Changing a nanobody's interface with YqjI

YqjI is a transcriptional regulator from Bacillota. The site considered here combined a tyrosine-rich helical surface with strands and a loop bearing valines and positively charged side chains.

The target sequence, possibly one domain of the protein: MKIQENLKRGMTELLILHLLKEDDMYGYQLTQELEKRSEGLFILKEGTMYPSLYRLIDKGMISDRKELIGKRRVRVYYHIEQAGIEYLDAIYGEYLSITEGIHKILNYTGE

The starting binder, a 116-residue nanobody: QLQLVESGGGLVQAGGSLRLSCTASGSITFMGWFRQGPGKEREFVAVIDVSDGSTYYVDSVKGRFTISRDNAKNTLYLQMNSLKSEDTAVYYCAAEASSPPGVMYWGKGTRVTVSS

Backbone model:
Amino acid sequence: MKIQENLKRGMTELLILHLLKEDDMYGYQLTQELEKRSEGLFILKEGTMYPSLYRLIDKGMISDRKELIGKRRVRVYYHIEQAGIEYLDAIYGEYLSITEGIHKILNYTGE
Amino acid sequence: QLQLVESGGGLVQAGGSLRLSCTASGSITFMGWFRQGPGKEREFVAVIDVSDGSTYYVDSVKGRFTISRDNAKNTLYLQMNSLKSEDTAVYYCAAEASSPPGVMYWGKGTRVTVSS
């Protein structure tokens, strides 16, 4: 159980930015899209993304807007900024490099 | 009906400390603390992942504020040290209910005034 969660945390910002590049979404939508697109392999509780979301907001990678649903009740939509798109490209490149290295290690034969 | 009740605000001199509390009256997932200064939009202060306790703070409060949670009391805390005049704001606790999903709730807020 906790091994899967630890592996997922390293990828949360990459996946959030990827989803938001397609459309603005609120937190529940993000979790539903992650589960749907991964065919159940990437399941995060809605409350487990807040540190990642607010880190991205603080760095100017995404912004938020609030839609009032009722008194003191809001739905918060997140929107990717241009800096976020550039950051996504950079971390995706690093992900590819790291995963290639990992595959080389795991498949090492020594010749 | 979900309710969030903040307390602990008040008037304090710069350099002082306050501890804010937020008690929930139902099944919720605490998100964190936000604040709204005069004429400003509400901004995040500190957020928490309640499953593993990881946190993130806005840069202006790092090292001075600490968010924490007491599950037995269904209460979220914000310890505020080394307060500055720019920390003057109404502070809001934020949480999500189990149902309906995707809706964030805020309390009425508690006012913090830092005089210098």

Numbering is sequential along each chain, with no antibody scheme. Every structure and effect below was predicted computationally, and none was measured. Each variant was made from the running best and compared with it.

The V47N and Y56P variant was predicted to bind the target worse. Both original residues had rested against target P51 and Y54, and binder Y56 also hydrogen-bonded to target D58. No reliable pose emerged, but a polar asparagine and a backbone-constraining proline probably covered this patch poorly.

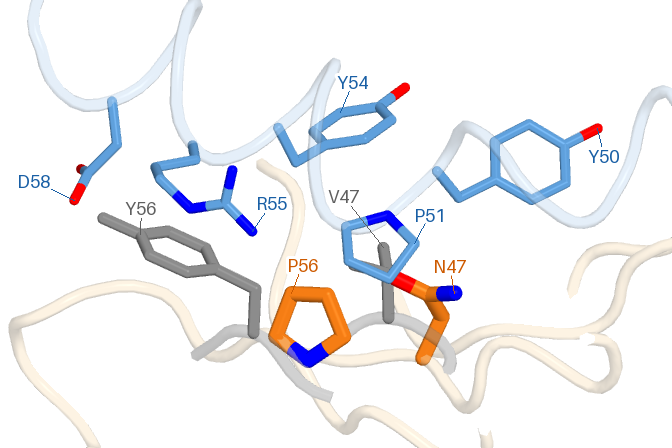
V47N and Y56P laid onto the earlier pose near target P51, Y54 and D58, with old side chains gray, new ones orange and target residues blue. Dashes in these pictures mark polar contacts in a single prediction; the text follows the consensus of the predictions, so the two can differ.

With E96A and G102R, the binder's predicted hold was far weaker. Binder E96 had hydrogen-bonded to target Y50, and G102 had a backbone hydrogen bond to target R75. The new pose was uncertain, leaving lost contact or crowding by arginine as possible causes.

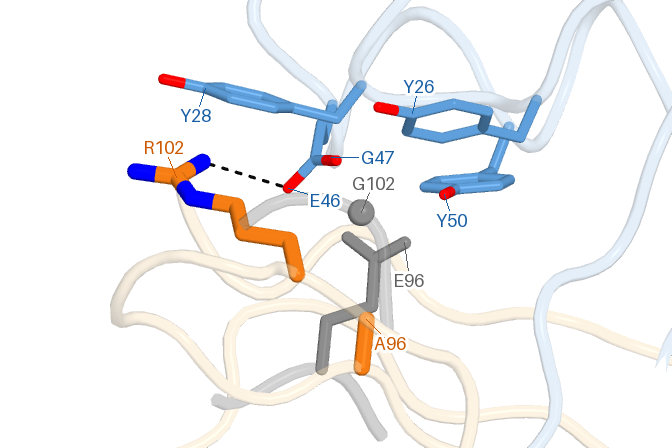
E96A and G102R near target Y28, E46 and Y50.

According to the model, M31A with V103E greatly decreased binding. Binder M31 had touched target Y50 and Y54, while V103 lay against target R73. The variant could not be placed reliably, though alanine may have left the tyrosines less covered.

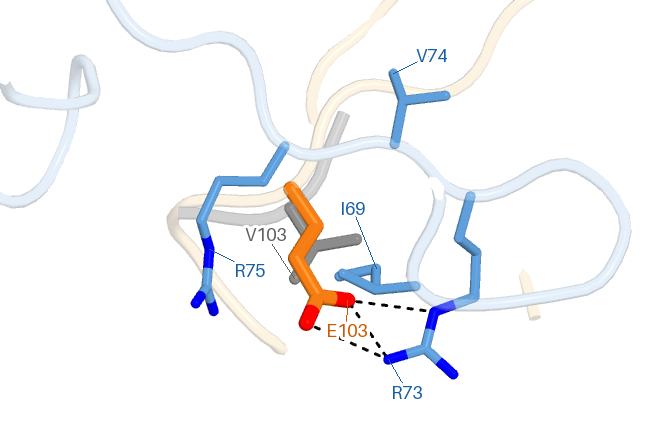
V103E near target I69, R73 and R75.

In the model, P101F appeared to leave the binder far worse at binding. The proline had sat against target Y28. There was no dependable new pose, but phenylalanine may have been too bulky or altered the binder's loop shape.

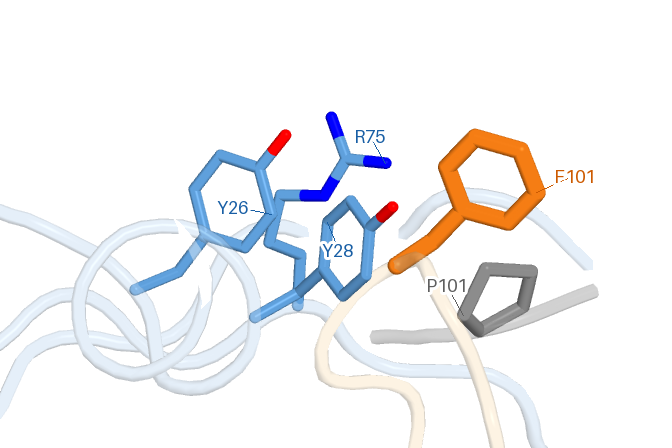
P101F near target Y26, Y28 and R75.

The M31A and S51D variant's affinity was estimated to be lower than the running best's. Binder D51 gained a salt bridge to target K45, while A31 lost methionine's contacts with target Y50 and Y54. The charge pair may not have repaid that lost packing.

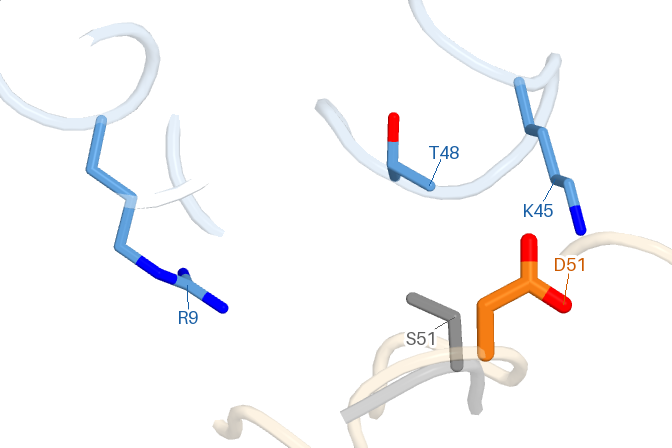
S51D near target R9, K45 and T48.

The I48Y and S51N variant was predicted to bind far worse. Both original residues had only grazed the target, and the new pose was unreliable, so the contacts did not explain the drop.

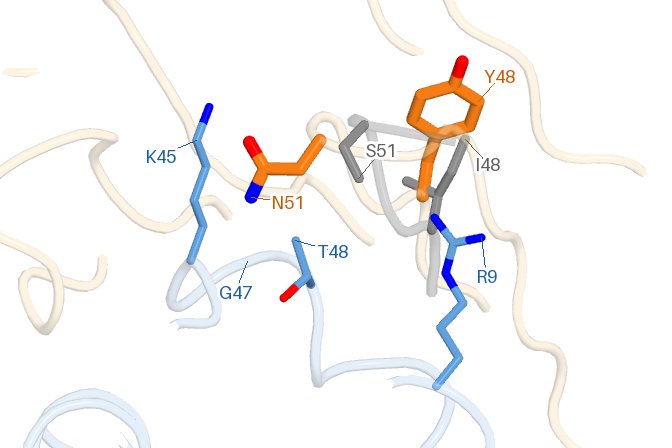
I48Y and S51N laid onto the earlier pose near target K45, G47 and T48.

In the D49S variant, the modelled hold was stronger, making it the running best. Aspartate had touched target T48 and P51, and serine kept the P51 contact. A small, neutral side chain probably cost less to bury against this uncharged spot.

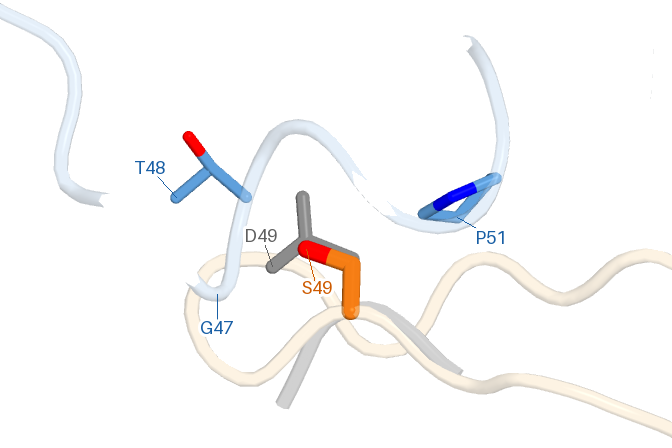
D49S near target G47, T48 and P51.

According to the model, E96I with M104F increased binding, and both changes were carried forward. Binder I96 still touched target Y50, though without glutamate's hydrogen bond. Binder F104 kept the contacts with target V74 and V76 and also reached Y50, while binder G102 gained a backbone hydrogen bond to target E46. Together, the changes plausibly gave Y50 more hydrophobic cover and removed a negative charge near E46.

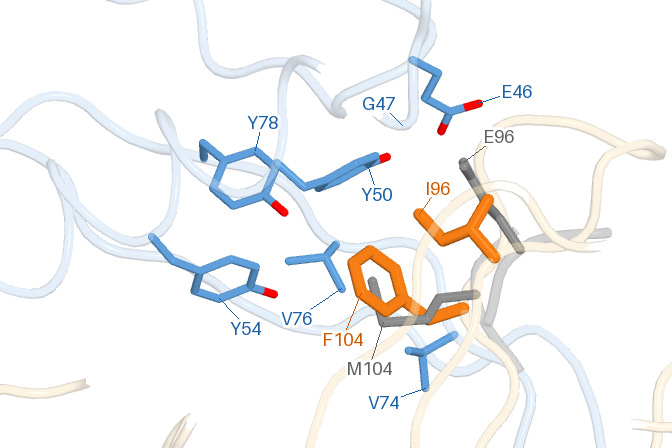
E96I and M104F near target E46, Y50, V74 and V76.

G102K with F104H appeared to leave the modelled binder far worse at binding. No trustworthy pose showed what replaced the earlier contacts. Lysine may have disturbed the loop beside target E46, and the more polar histidine may have suited target V74 and V76 poorly.

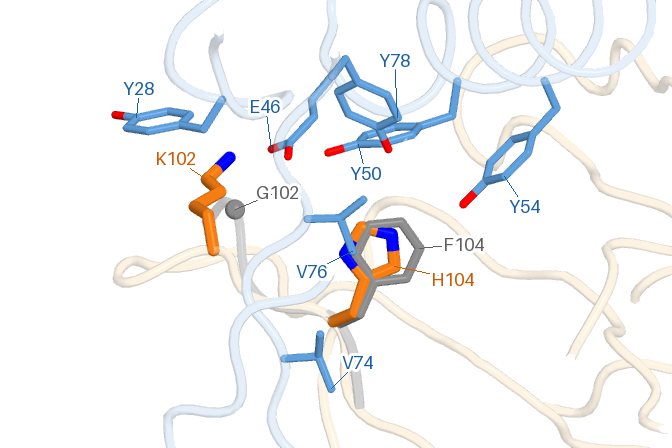
G102K and F104H near target E46, Y50, V74 and V76.

The P101S and F104Y variant's affinity was estimated to be lower. Both positions kept their contacts and added hydrogen bonds, a backbone one from S101 to target R75 and one from Y104 to target Y78. A looser loop or the cost of burying a hydroxyl may have outweighed them.

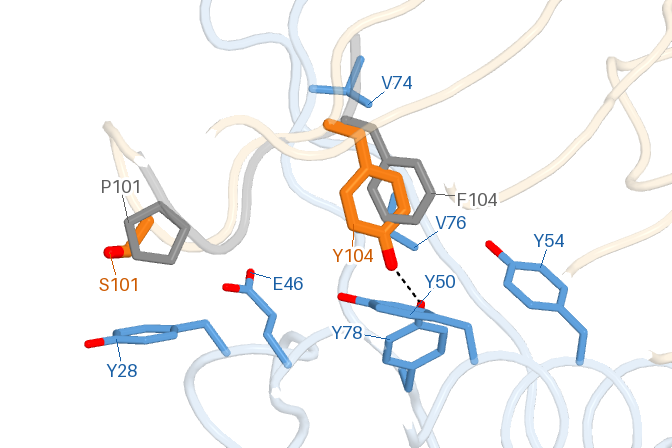
P101S and F104Y near target Y28, Y50 and Y78.

The I96E and F104Y variant was expected to bind worse. The new side chains hydrogen-bonded to target Y50 and Y78, respectively, but binder G102 lost its bond to target E46. Returning a negative charge to that neighborhood may have contributed.

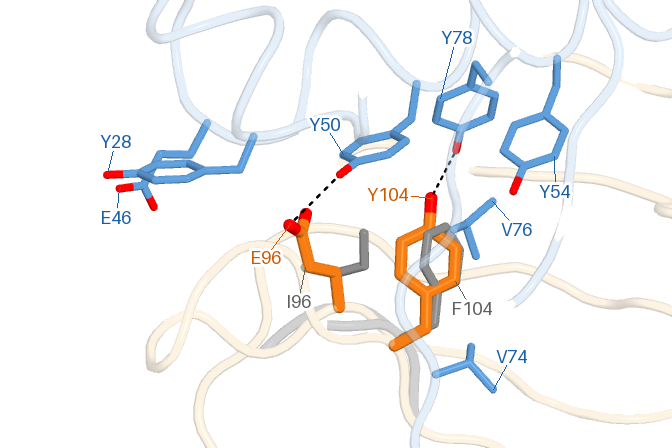
I96E and F104Y near target E46, Y50 and Y78.

With G102K alone, the predicted hold was far weaker. Lysine touched target Y28 and replaced the backbone hydrogen bond to target E46 with a salt bridge. Meanwhile, binder S49, P101 and W106 lost their packing against target P51, Y28 and R72, respectively. Making room for a side chain apparently shifted the wider interface.

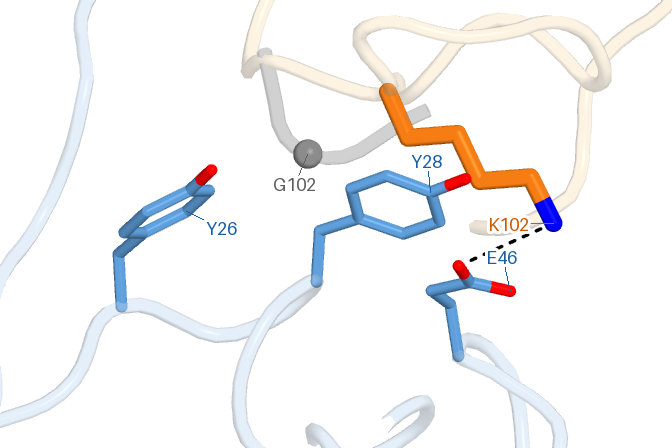
G102K near target Y26, Y28 and E46.

According to the model, P101G with V103E decreased binding. Binder E103 formed salt bridges with target R73 and R75, but G101 only brushed target Y28, where proline had rested. Matching charges may not have offset poorer packing and a floppier loop.

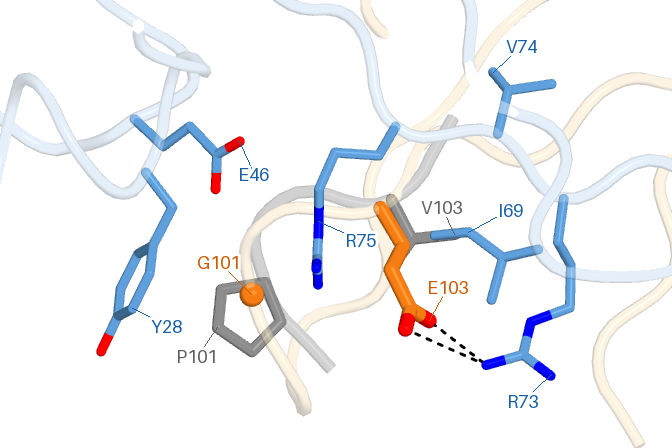
P101G and V103E near target Y28, R73 and R75.

In the model, T29S with F104M appeared to leave binding about the same, and the running best stood. Binder position 29 went from marginal contact to nothing consistent. Methionine at 104 still reached target Y50 and V76 and kept the backbone bond to V74, suggesting that a ring was not essential.

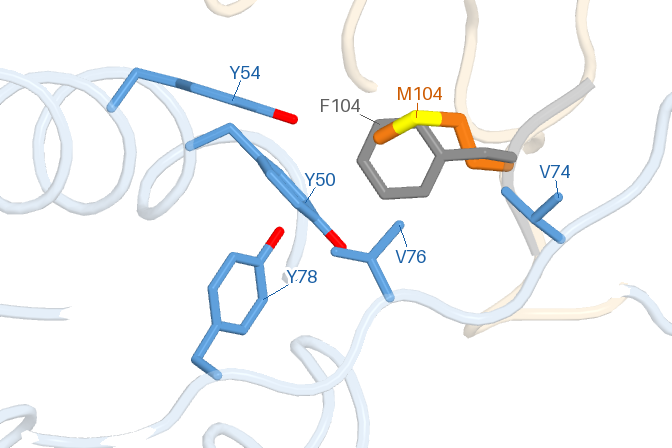
F104M near target Y50, V74 and V76.

The S51Q and P100D variant's affinity was estimated to be higher, and it became the running best. Binder Q51 exchanged serine's hydrogen bond to target T48 for one to the backbone of target G47, and leaned on K45. Binder D100 formed a salt bridge with target R73, where proline had made no lasting contact, and binder Y105 gained a hydrogen bond to that arginine. Longer reach, complementary charge or both could have helped.

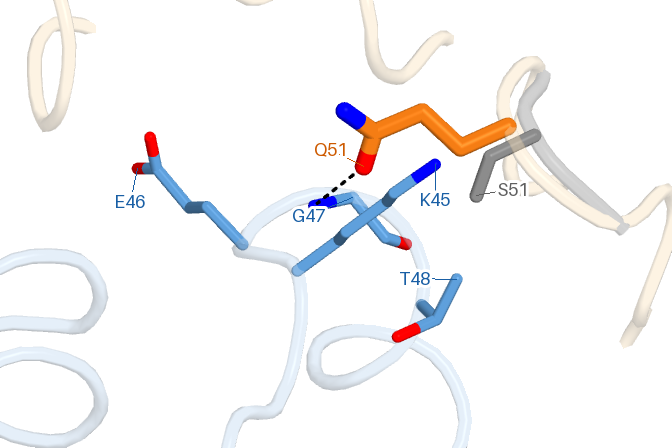
S51Q near target K45, G47 and T48.

The S54M and P101V variant was predicted to bind worse. Binder M54 lay against target R9 and P51, where serine had made little contact, and V101 still touched target Y28. These contacts offered no clear explanation, though proline's rigidity may have mattered.

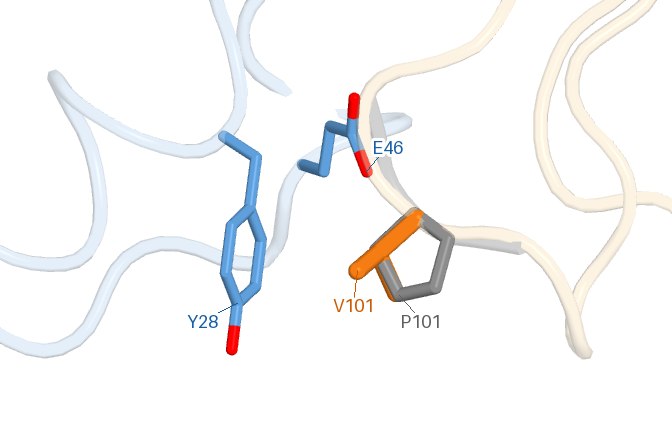
P101V near target Y28 and E46.

With F104Y and Y105I, the computed hold was weaker. Binder Y104 again bonded to target Y78, but I105 touched target R73 without tyrosine's hydrogen bond, and binder S49 lost its bond to target T48. Those losses may have outweighed the gain.

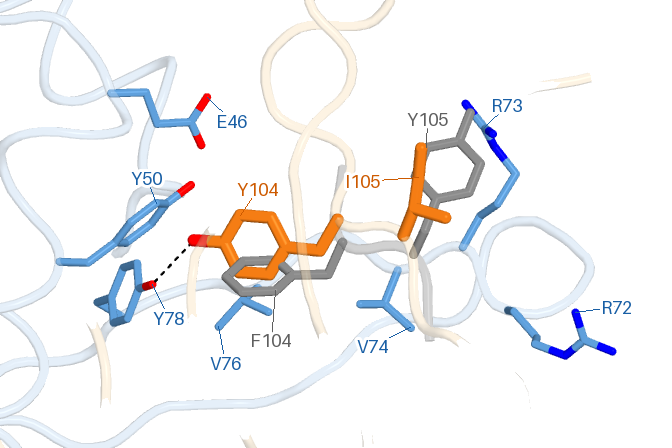
F104Y and Y105I near target Y50, R73 and Y78.

According to the model, G102Y with V103T sharply decreased binding. Binder Y102 lost the bond to target E46 and pressed against target G27, Y28, T31 and M49, while T103 lost valine's contact with target I69. Distant contacts changed too, suggesting that the bulky ring had tilted the binder.

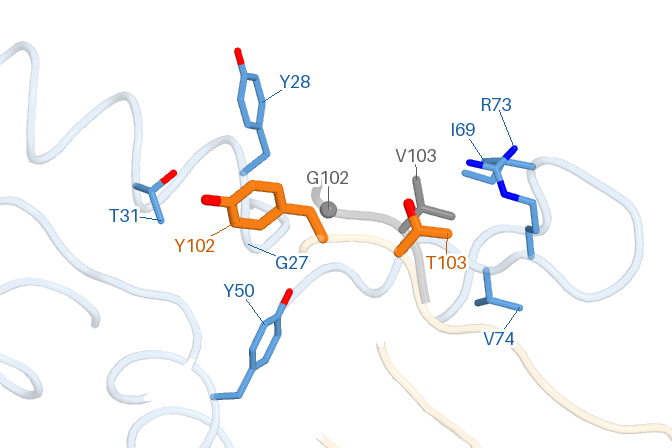
G102Y and V103T near target G27, Y28, T31 and R73.

S49D with F104M appeared to leave the modelled binder worse at binding. Aspartate lost serine's hydrogen bonds to the target backbone at G47 and T48, and methionine no longer packed against target Y50 or V74. Since F104M had been tolerated alongside T29S, aspartate was the likelier cause.

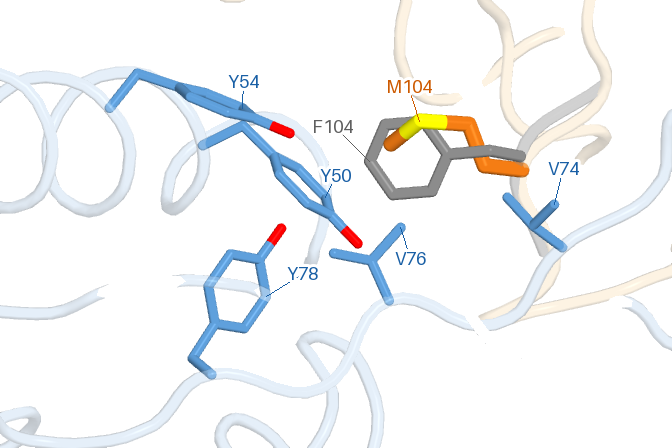
F104M near target Y50, V74 and V76.

The best design overall carried D49S, S51Q, E96I, P100D and M104F. It had a confidently modelled interface and was predicted to bind far better than the start.

Its sequence: QLQLVESGGGLVQAGGSLRLSCTASGSITFMGWFRQGPGKEREFVAVISVQDGSTYYVDSVKGRFTISRDNAKNTLYLQMNSLKSEDTAVYYCAAIASSDPGVFYWGKGTRVTVSS

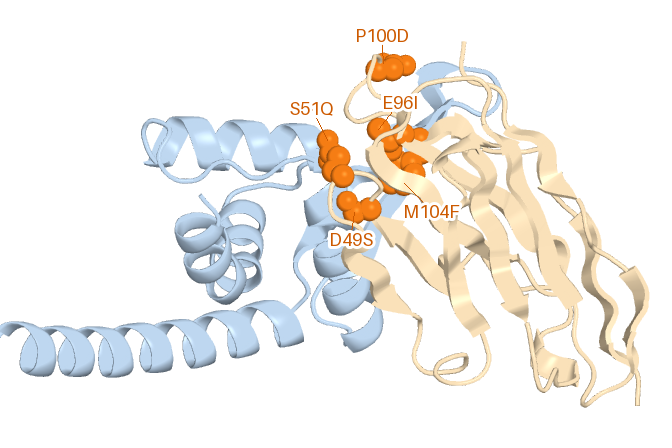
The final complex, with the target pale blue, the binder pale orange and side chains that differ from the start as orange spheres.

The predictions favored hydrophobic cover for target Y50, P51 and Y54, supplied by binder F30, F34, F44, V47, Y56, I96 and F104. Binder F104 and W106 also paired backbones with target V74 and R72. Near target G47 and T48, neutral hydrogen-bonding residues did well at binder positions 49 and 51, while target R73 was met by binder D100, V103 and Y105. Of the retained changes, only D49S was tested alone.

The predictions also favored keeping binder P101 and G102, since every variant replacing either did worse, and by a large margin whenever the glycine went. They argued against aspartate at binder position 49 and, less firmly because these changes always came paired, alanine at 31, glutamate at 103 and tyrosine at 104. Extra hydrogen bonds or salt bridges appeared worthwhile only when the existing packing and loop shape survived.